# Side-chain swaps in a minibinder against a cupin domain

The target was a cupin type-2 domain-containing protein from Actinomycetes.

Target sequence: MTDDDEASGRTAEGSFVLRETDLPADGWDDARGRLRWRTLFSAGSTPTRSMVTGVAELPEGGFLALHRHDQAETYYVLSGRGVVVLEGTEHEVGPGSTVFVPGRAEHGARNTGDEPLRVHYVLDADDFAEVEYEFS

Starting binder: DYDFSKLSNAKLRKSLRHNRIKLKRLLARGDDADARYLAEYTKRSIRRIIAVLRENARLGTDGPGARQ

In silico complex, binder last:
């Protein structure tokens, strides 16, 4: 390719915008939790690295059981209200709440409101498949 | 591109399923430039996952941690 515009544009490893609805939802409805999520950036699926991002949604009465994994993680609460348990301590959360979980720290969450609890998460990993969940 | 060879066959099949769904949705968006860019990446990921699964089958393995 001899055109510098193409080298700086939509070539491999470029920037992009995607829509949440382009991604499949996954979920649990068992002892691990009652929630759904969509992984947005993950290297096995998007041309990204260093971060796995997504949106989790806990319905009314929903939860994510206490667990840990090697990767550090952040939450940003988009909407709804709930409790995040961080290393045995309960923290009430609502829109705008921002949570940091160090690698290997035990954590979990539950929806305590009557609307969906929606949380943007970021994991310190290239791909979601690399995250090994260890439930308590 | 991501190194799929470090994933177990179970994780490879899950990734393949998710990538196929994503590709279908991206192609349904039509002429959006980001959708086309992401679809090409997704196609490469699908091909690479299939290649790793085929190689694992040829070798009689389940990828890293085949006994796990």
């Amino acid at each position: 390719m001899t055109d510098d515009d193409e080298a700086s544009g939509r070539t491999a490893e470029g920037s992009f915008v995607l829509r949440e609805t382009d991604l499949p939802a996954d979920g649990w409805d068992d002892a691990r939790g009652r929630l759904r999520w969509r992984t947005l950036f993950s290297a096995g699926s998007t041309p990204t690295r260093s971060m796995v991002t997504g949106v989790a949604e806990l319905p009314e009465g929903g939860f994510l059981a206490l667990h840990r994994h090697d990767q550090a993680e952040t939450y940003y609460v988009l909407s709804g209200r709930g409790v995040v348990v961080l290393e045995g301590t309960e923290h009430e959360v609502g829109p705008g709440s921002t949570v940091f979980v160090p690698g290997r720290a035990e954590h979990g969450a539950r929806n305590t409101g009557d609307e969906p609890l929606r949380v943007h998460y970021v994991l310190d990993a290239d791909d979601f498949a690399e995250v090994e969940y260890e439930f308590s | 591109d991501y190194d799929f060879s470090k994933l177990s066959n179970a994780k490879l099949r899950k990734s393949l399923r998710h990538n196929r769904i994503k590709l279908k949705r991206l192609l349904a968006r039509g002429d959006d430039a980001d959708a086309r860019y992401l679809a090409e990446y997704t196609k490469r990921s699908i091909r690479r996952i299939i290649a790793v699964l085929r190689e694992n089958a040829r070798l009689g393995t389940d990828g890293p941690g085949a006994r796990q």

Every binding outcome here was computed from predicted structures, and nothing was measured.

## D34L

The swap D34L, in the binder's second helix, underperformed the starting design in silico. Binder Asp34 had rested against target Phe16 and Val17 and hydrogen-bonded to the Val17 backbone. Leucine kept only the Phe16 contact, suggesting that a nonpolar side chain could not make up for the lost bond.

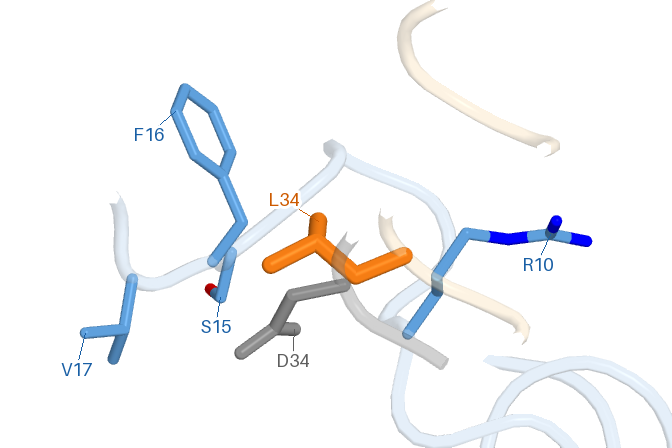
D34L beside target Phe16 and Val17, with the old side chain gray, the new one orange and target residues blue. In every panel, a dashed line is a polar contact in that particular model; the text follows the consensus of the predictions, so the two can differ.

## K6N, H18V and D34W

Combining K6N, H18V and D34W put the variant far behind the starting design in the prediction. Binder Asn6 lacked lysine's salt bridge to target Glu130, and Val18 only grazed target Pro24, where histidine had packed. Binder Trp34 lay against target Ser15 and Phe16 without bonding to Val17. Any of these losses could have contributed.

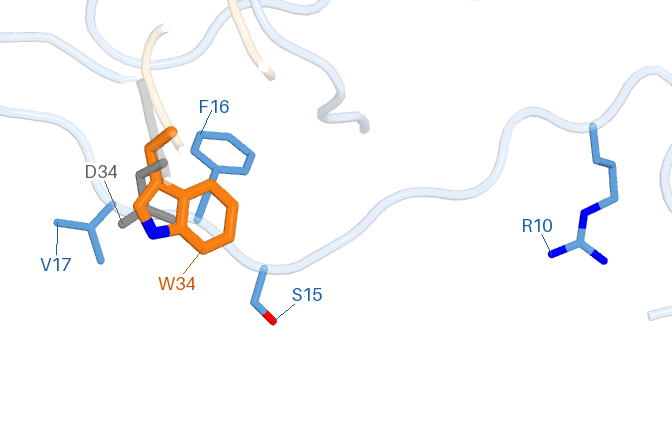
D34W near target Ser15, Phe16 and Val17.

## N19K, I21M and Y41T

Together, N19K, I21M and Y41T were expected to reduce affinity sharply. Binder Asn19 and Tyr41 had hydrogen-bonded to the backbone of the target's Ala43–Pro47 loop, while Ile21 touched target Pro24. Threonine lacks tyrosine's reach, but the variant could not be placed reliably, leaving the cause uncertain.

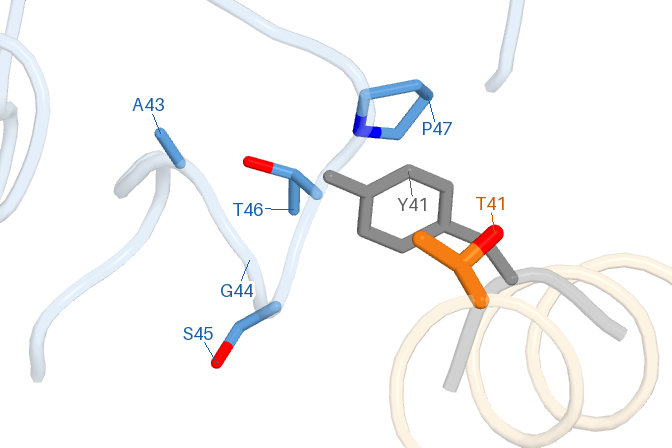
Y41T by the target loop from Ala43 to Pro47.

## H18G, R25E and D34Y

The variant with H18G, R25E and D34Y underperformed badly in silico. Binder Gly18 lost the packing against target Pro24, Glu25 lost arginine's hydrogen bonds to the target backbone at Thr21 and Leu23, and Tyr34 merely brushed target Val17. Glutamate cannot donate arginine's bonds, and target Asp22 may also have repelled it.

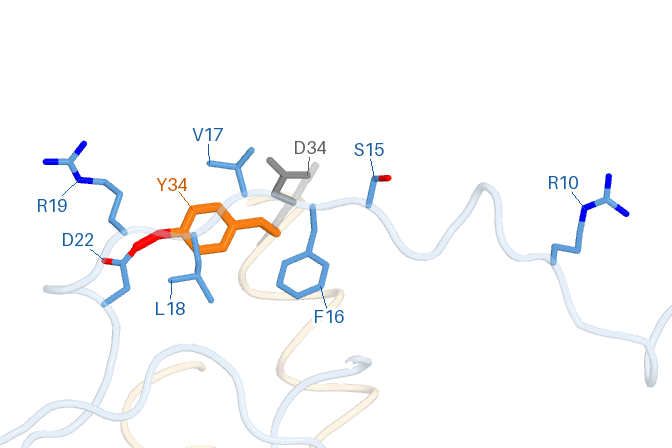
D34Y near target Phe16, Val17 and Leu18.

## S15K

S15K, in the binder's first helix, came out ahead in the prediction and replaced the starting design as the running best. Serine had scarcely reached target Gly44. The longer, positive lysine formed a salt bridge with target Asp127 and a hydrogen bond to the Ala43 backbone, which probably explained the gain.

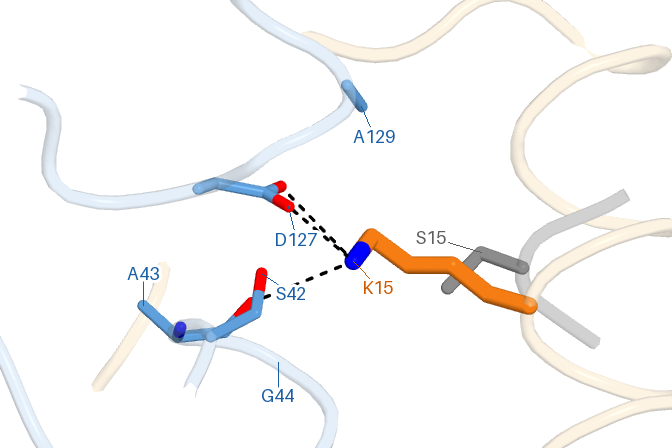
S15K with target Ala43, Gly44 and Asp127.

## L38R, E40D and S45P

Adding L38R, E40D and S45P to the running best was expected to reduce affinity greatly. No dependable binding arrangement emerged. Binder Leu38 had occupied a nonpolar patch formed by target Phe16, Leu18 and Pro47, probably a poor setting for arginine. Proline may have distorted the binder's second helix, where Glu40 had made no lasting target contact.

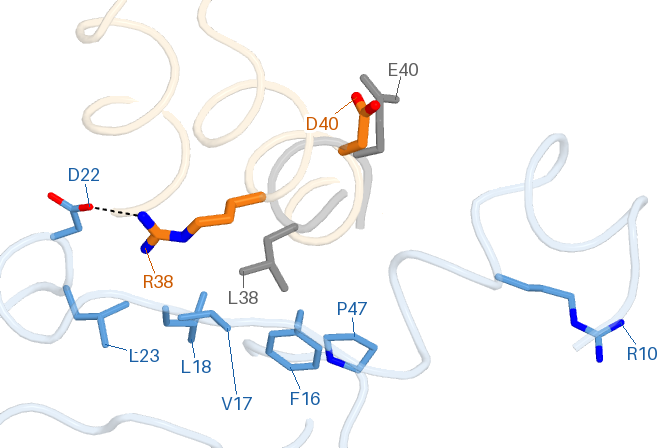
L38R and E40D, shown with target Phe16, Leu18 and Pro47.

## I49V

I49V left predicted affinity about the same and was not kept. Neither side chain at this second-helix position steadily touched the target, so removing a methyl group probably mattered little.

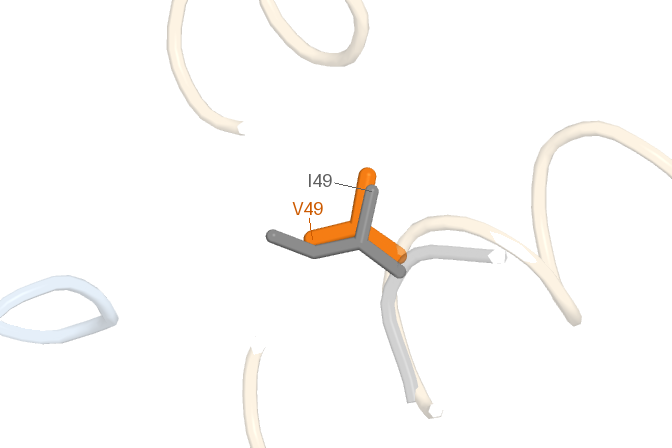
I49V, with no target residue close enough to be drawn.

## K11W, H18L and L38W

With K11W, H18L and L38W, the design fell far behind in the prediction. Binder Lys11 had paired with target Glu132 and bonded to the Ala129 backbone, and His18 had met target Pro24 and Asp26. Tryptophan removed the charge at binder position 11 and may have been too bulky at 38, but the modelled complex was too uncertain to show new contacts.

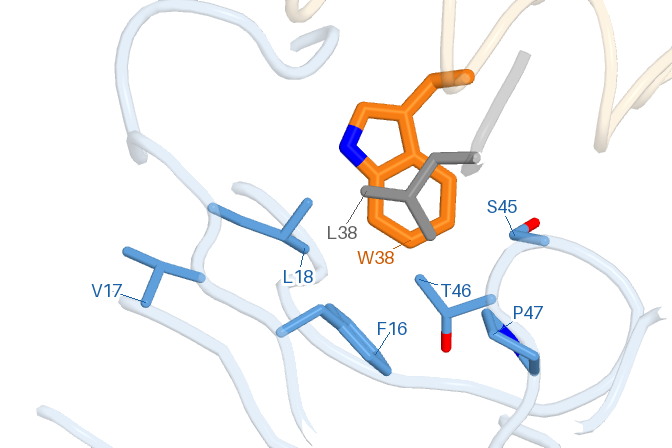
L38W beside target Phe16, Leu18 and Pro47.

## R25Q, L26Q and Y41E

The combination of R25Q, L26Q and Y41E heavily underperformed the running best in silico. Binder Arg25 and Leu26 had both leaned on target Asp22, while Tyr41 covered target Ser45, Thr46 and Pro47. Losing a positive charge and an aromatic face could have hurt, although the variant had no trustworthy placement to confirm this.

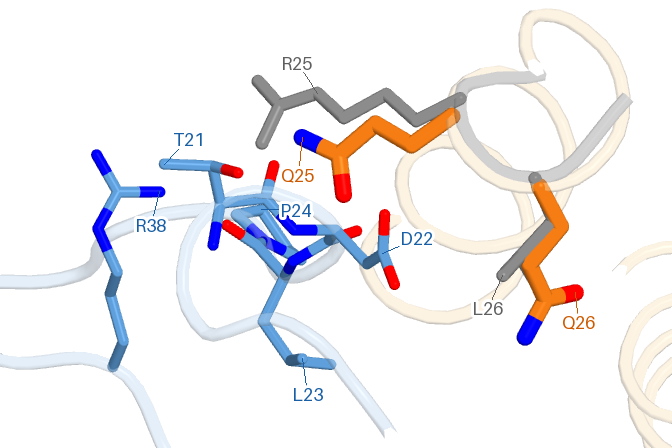
R25Q and L26Q laid onto the earlier design's pose, near target Thr21, Asp22 and Leu23.

## K6R

K6R finished about level in the prediction and was not adopted. In the running best, this lysine in the binder's opening loop only skimmed target Glu130. Arginine preserved the charge and made no steady contact.

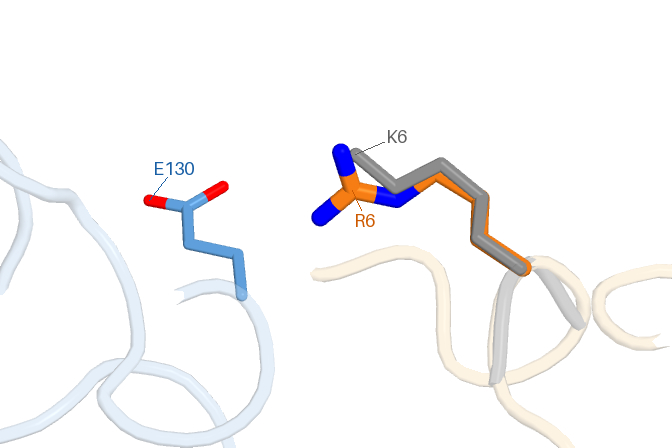
K6R near target Glu130.

## R25Y, Y37F and Y41M

R25Y, Y37F and Y41M were jointly expected to reduce affinity by a wide margin. Binder Tyr25 touched target Asp22 and Leu23 but lacked arginine's backbone bonds. Binder Phe37 retained target Phe16 and Pro47 and added Ala12, whereas Met41 held only target Pro47. Lost hydrogen bonds and reduced coverage of that loop were plausible causes.

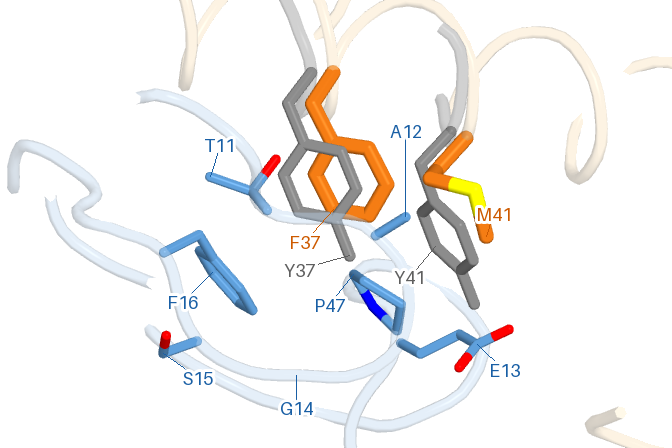
Y37F and Y41M with target Ala12, Phe16 and Pro47.

## K6R, K22F and S45Q

The variant carrying K6R, K22F and S45Q outperformed the running best in silico, and all three swaps were carried forward. In the binder's first helix, Phe22 gave up lysine's hydrogen bonds to target Ser45 but spread across target Asp22, Leu23, Ser45 and Thr46. Binder Gln45 settled against target Gly44, which serine had hardly reached, and binder Asn19 gained a bond to target Ser45. Since K6R alone had been neutral, the benefit probably came from one or both of the other swaps.

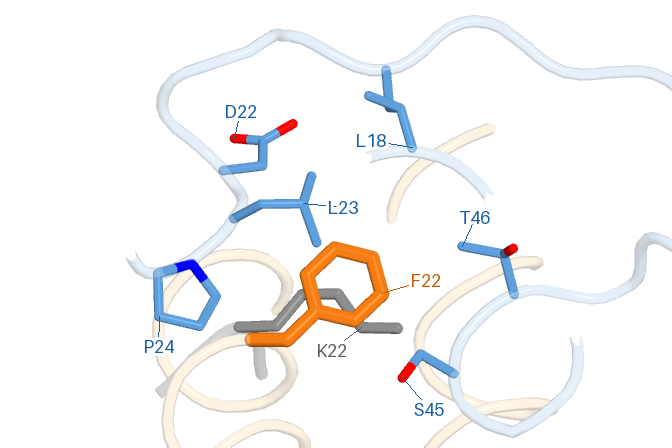
K22F among target Asp22, Leu23, Ser45 and Thr46.

## L59R

L59R made no appreciable difference in silico, so the running best stood. This position lay far along the binder's second helix, where neither leucine nor arginine engaged the target.

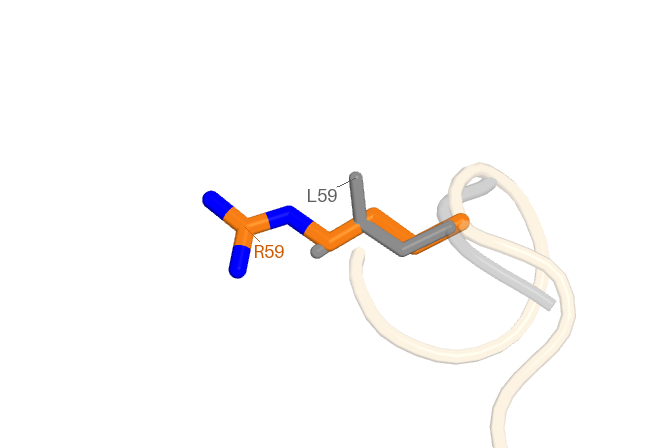
L59R, with no target residue near enough to appear.

## K11Q, K15S and Q45L

The swaps K11Q, K15S and Q45L came out behind in the prediction. Binder Gln11 and Ser15 lost the salt bridges to target Glu132 and Asp127, respectively, while Leu45 kept target Gly44 and added Ser45. The earlier gain from S15K suggested that reversing it accounted for at least part of the decline.

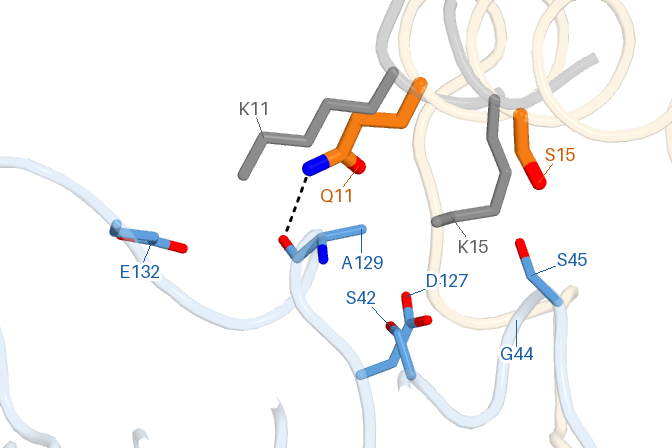
K15S and K11Q near target Asp127, Ala129 and Glu132.

## Y2F, A33R and T42L

Y2F, A33R and T42L together were expected to enhance affinity, and this variant became the running best. In the binder's opening loop, Phe2 traded tyrosine's hydrogen bond to target Glu130 for packing against it. Binder Arg33 bonded to the backbone of target Ser15, where alanine had made no steady contact. Binder Leu42 rested on target Ser45 in place of threonine's backbone bond. No variant separated these contributions.

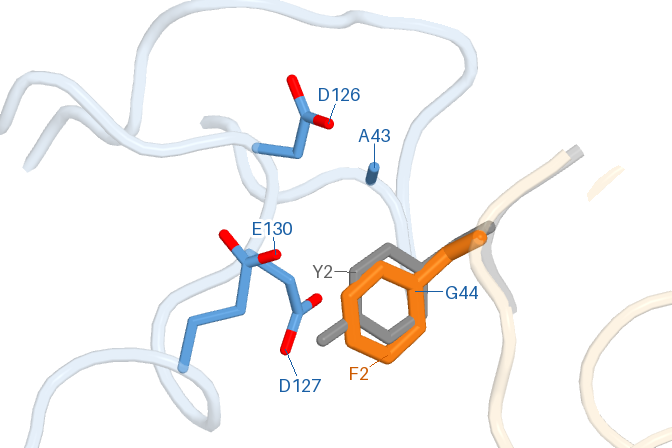
Y2F beside target Ala43, Asp127 and Glu130.

## L7K, K15L and Y41F

Introducing L7K, K15L and Y41F left the design far behind in the prediction. Binder Lys7 gained a salt bridge to target Asp127 as Leu15 lost one. Binder Phe41 preserved the ring's packing but, lacking a hydroxyl, lost the backbone bonds to target Ala43 and Thr46. That hydroxyl may have mattered, although its effect was not isolated.

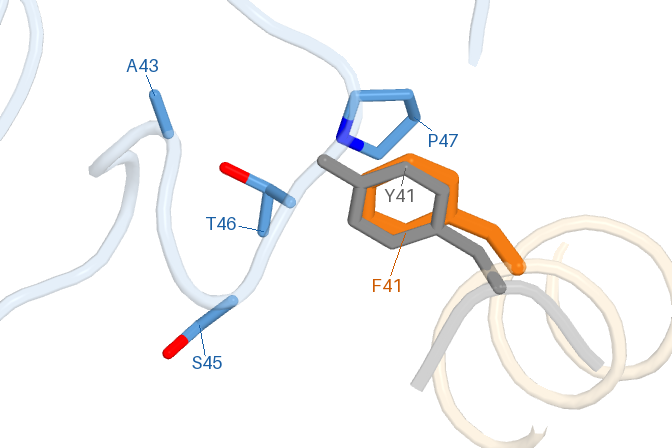
Y41F with target Ala43, Ser45, Thr46 and Pro47.

## The resulting design

The best design overall carried Y2F, K6R, S15K, K22F, A33R, T42L and S45Q. It far outperformed the start in silico, with a confidently predicted interface.

Final binder: DFDFSRLSNAKLRKKLRHNRIFLKRLLARGDDRDARYLAEYLKRQIRRIIAVLRENARLGTDGPGARQ

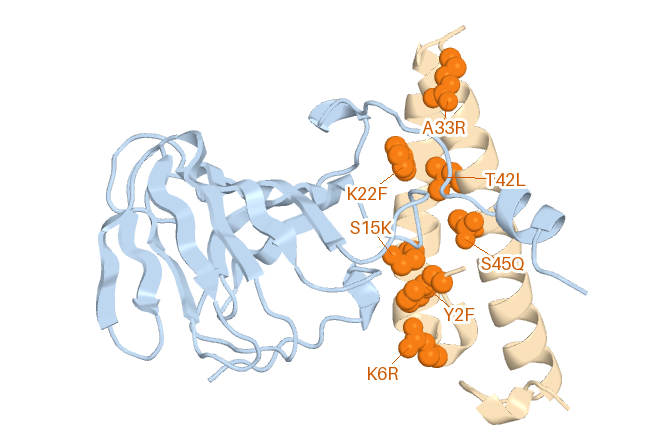
The final complex, with the target pale blue, the binder pale orange and side chains that differ from the start as orange spheres.

## What the target wants from a binder

The predictions favored long, positive side chains on the binder's first helix: Lys11 and Lys15 facing target Glu132 and Asp127, and Arg25 bonding to the target backbone at Thr21 and Leu23. Of these, only Lys15 was tested alone.

They also favored covering the target's Ala43–Pro47 loop and the adjoining Phe16 and Leu18. Binder Phe22, Tyr37, Leu38, Tyr41 and Leu42 supplied aromatic or aliphatic surfaces there, while Asn19, Arg33, Asp34 and Tyr41 offered polar groups to the target backbone. Most of that evidence came from combined swaps.

The changes to avoid, by these predictions, were nonpolar or aromatic replacements for binder Asp34 and loss of the charge at Lys15. Every variant that replaced binder Arg25, Leu38 or Tyr41 also fell far behind, always alongside other swaps, so the predictions favored keeping those residues and adding contacts around them.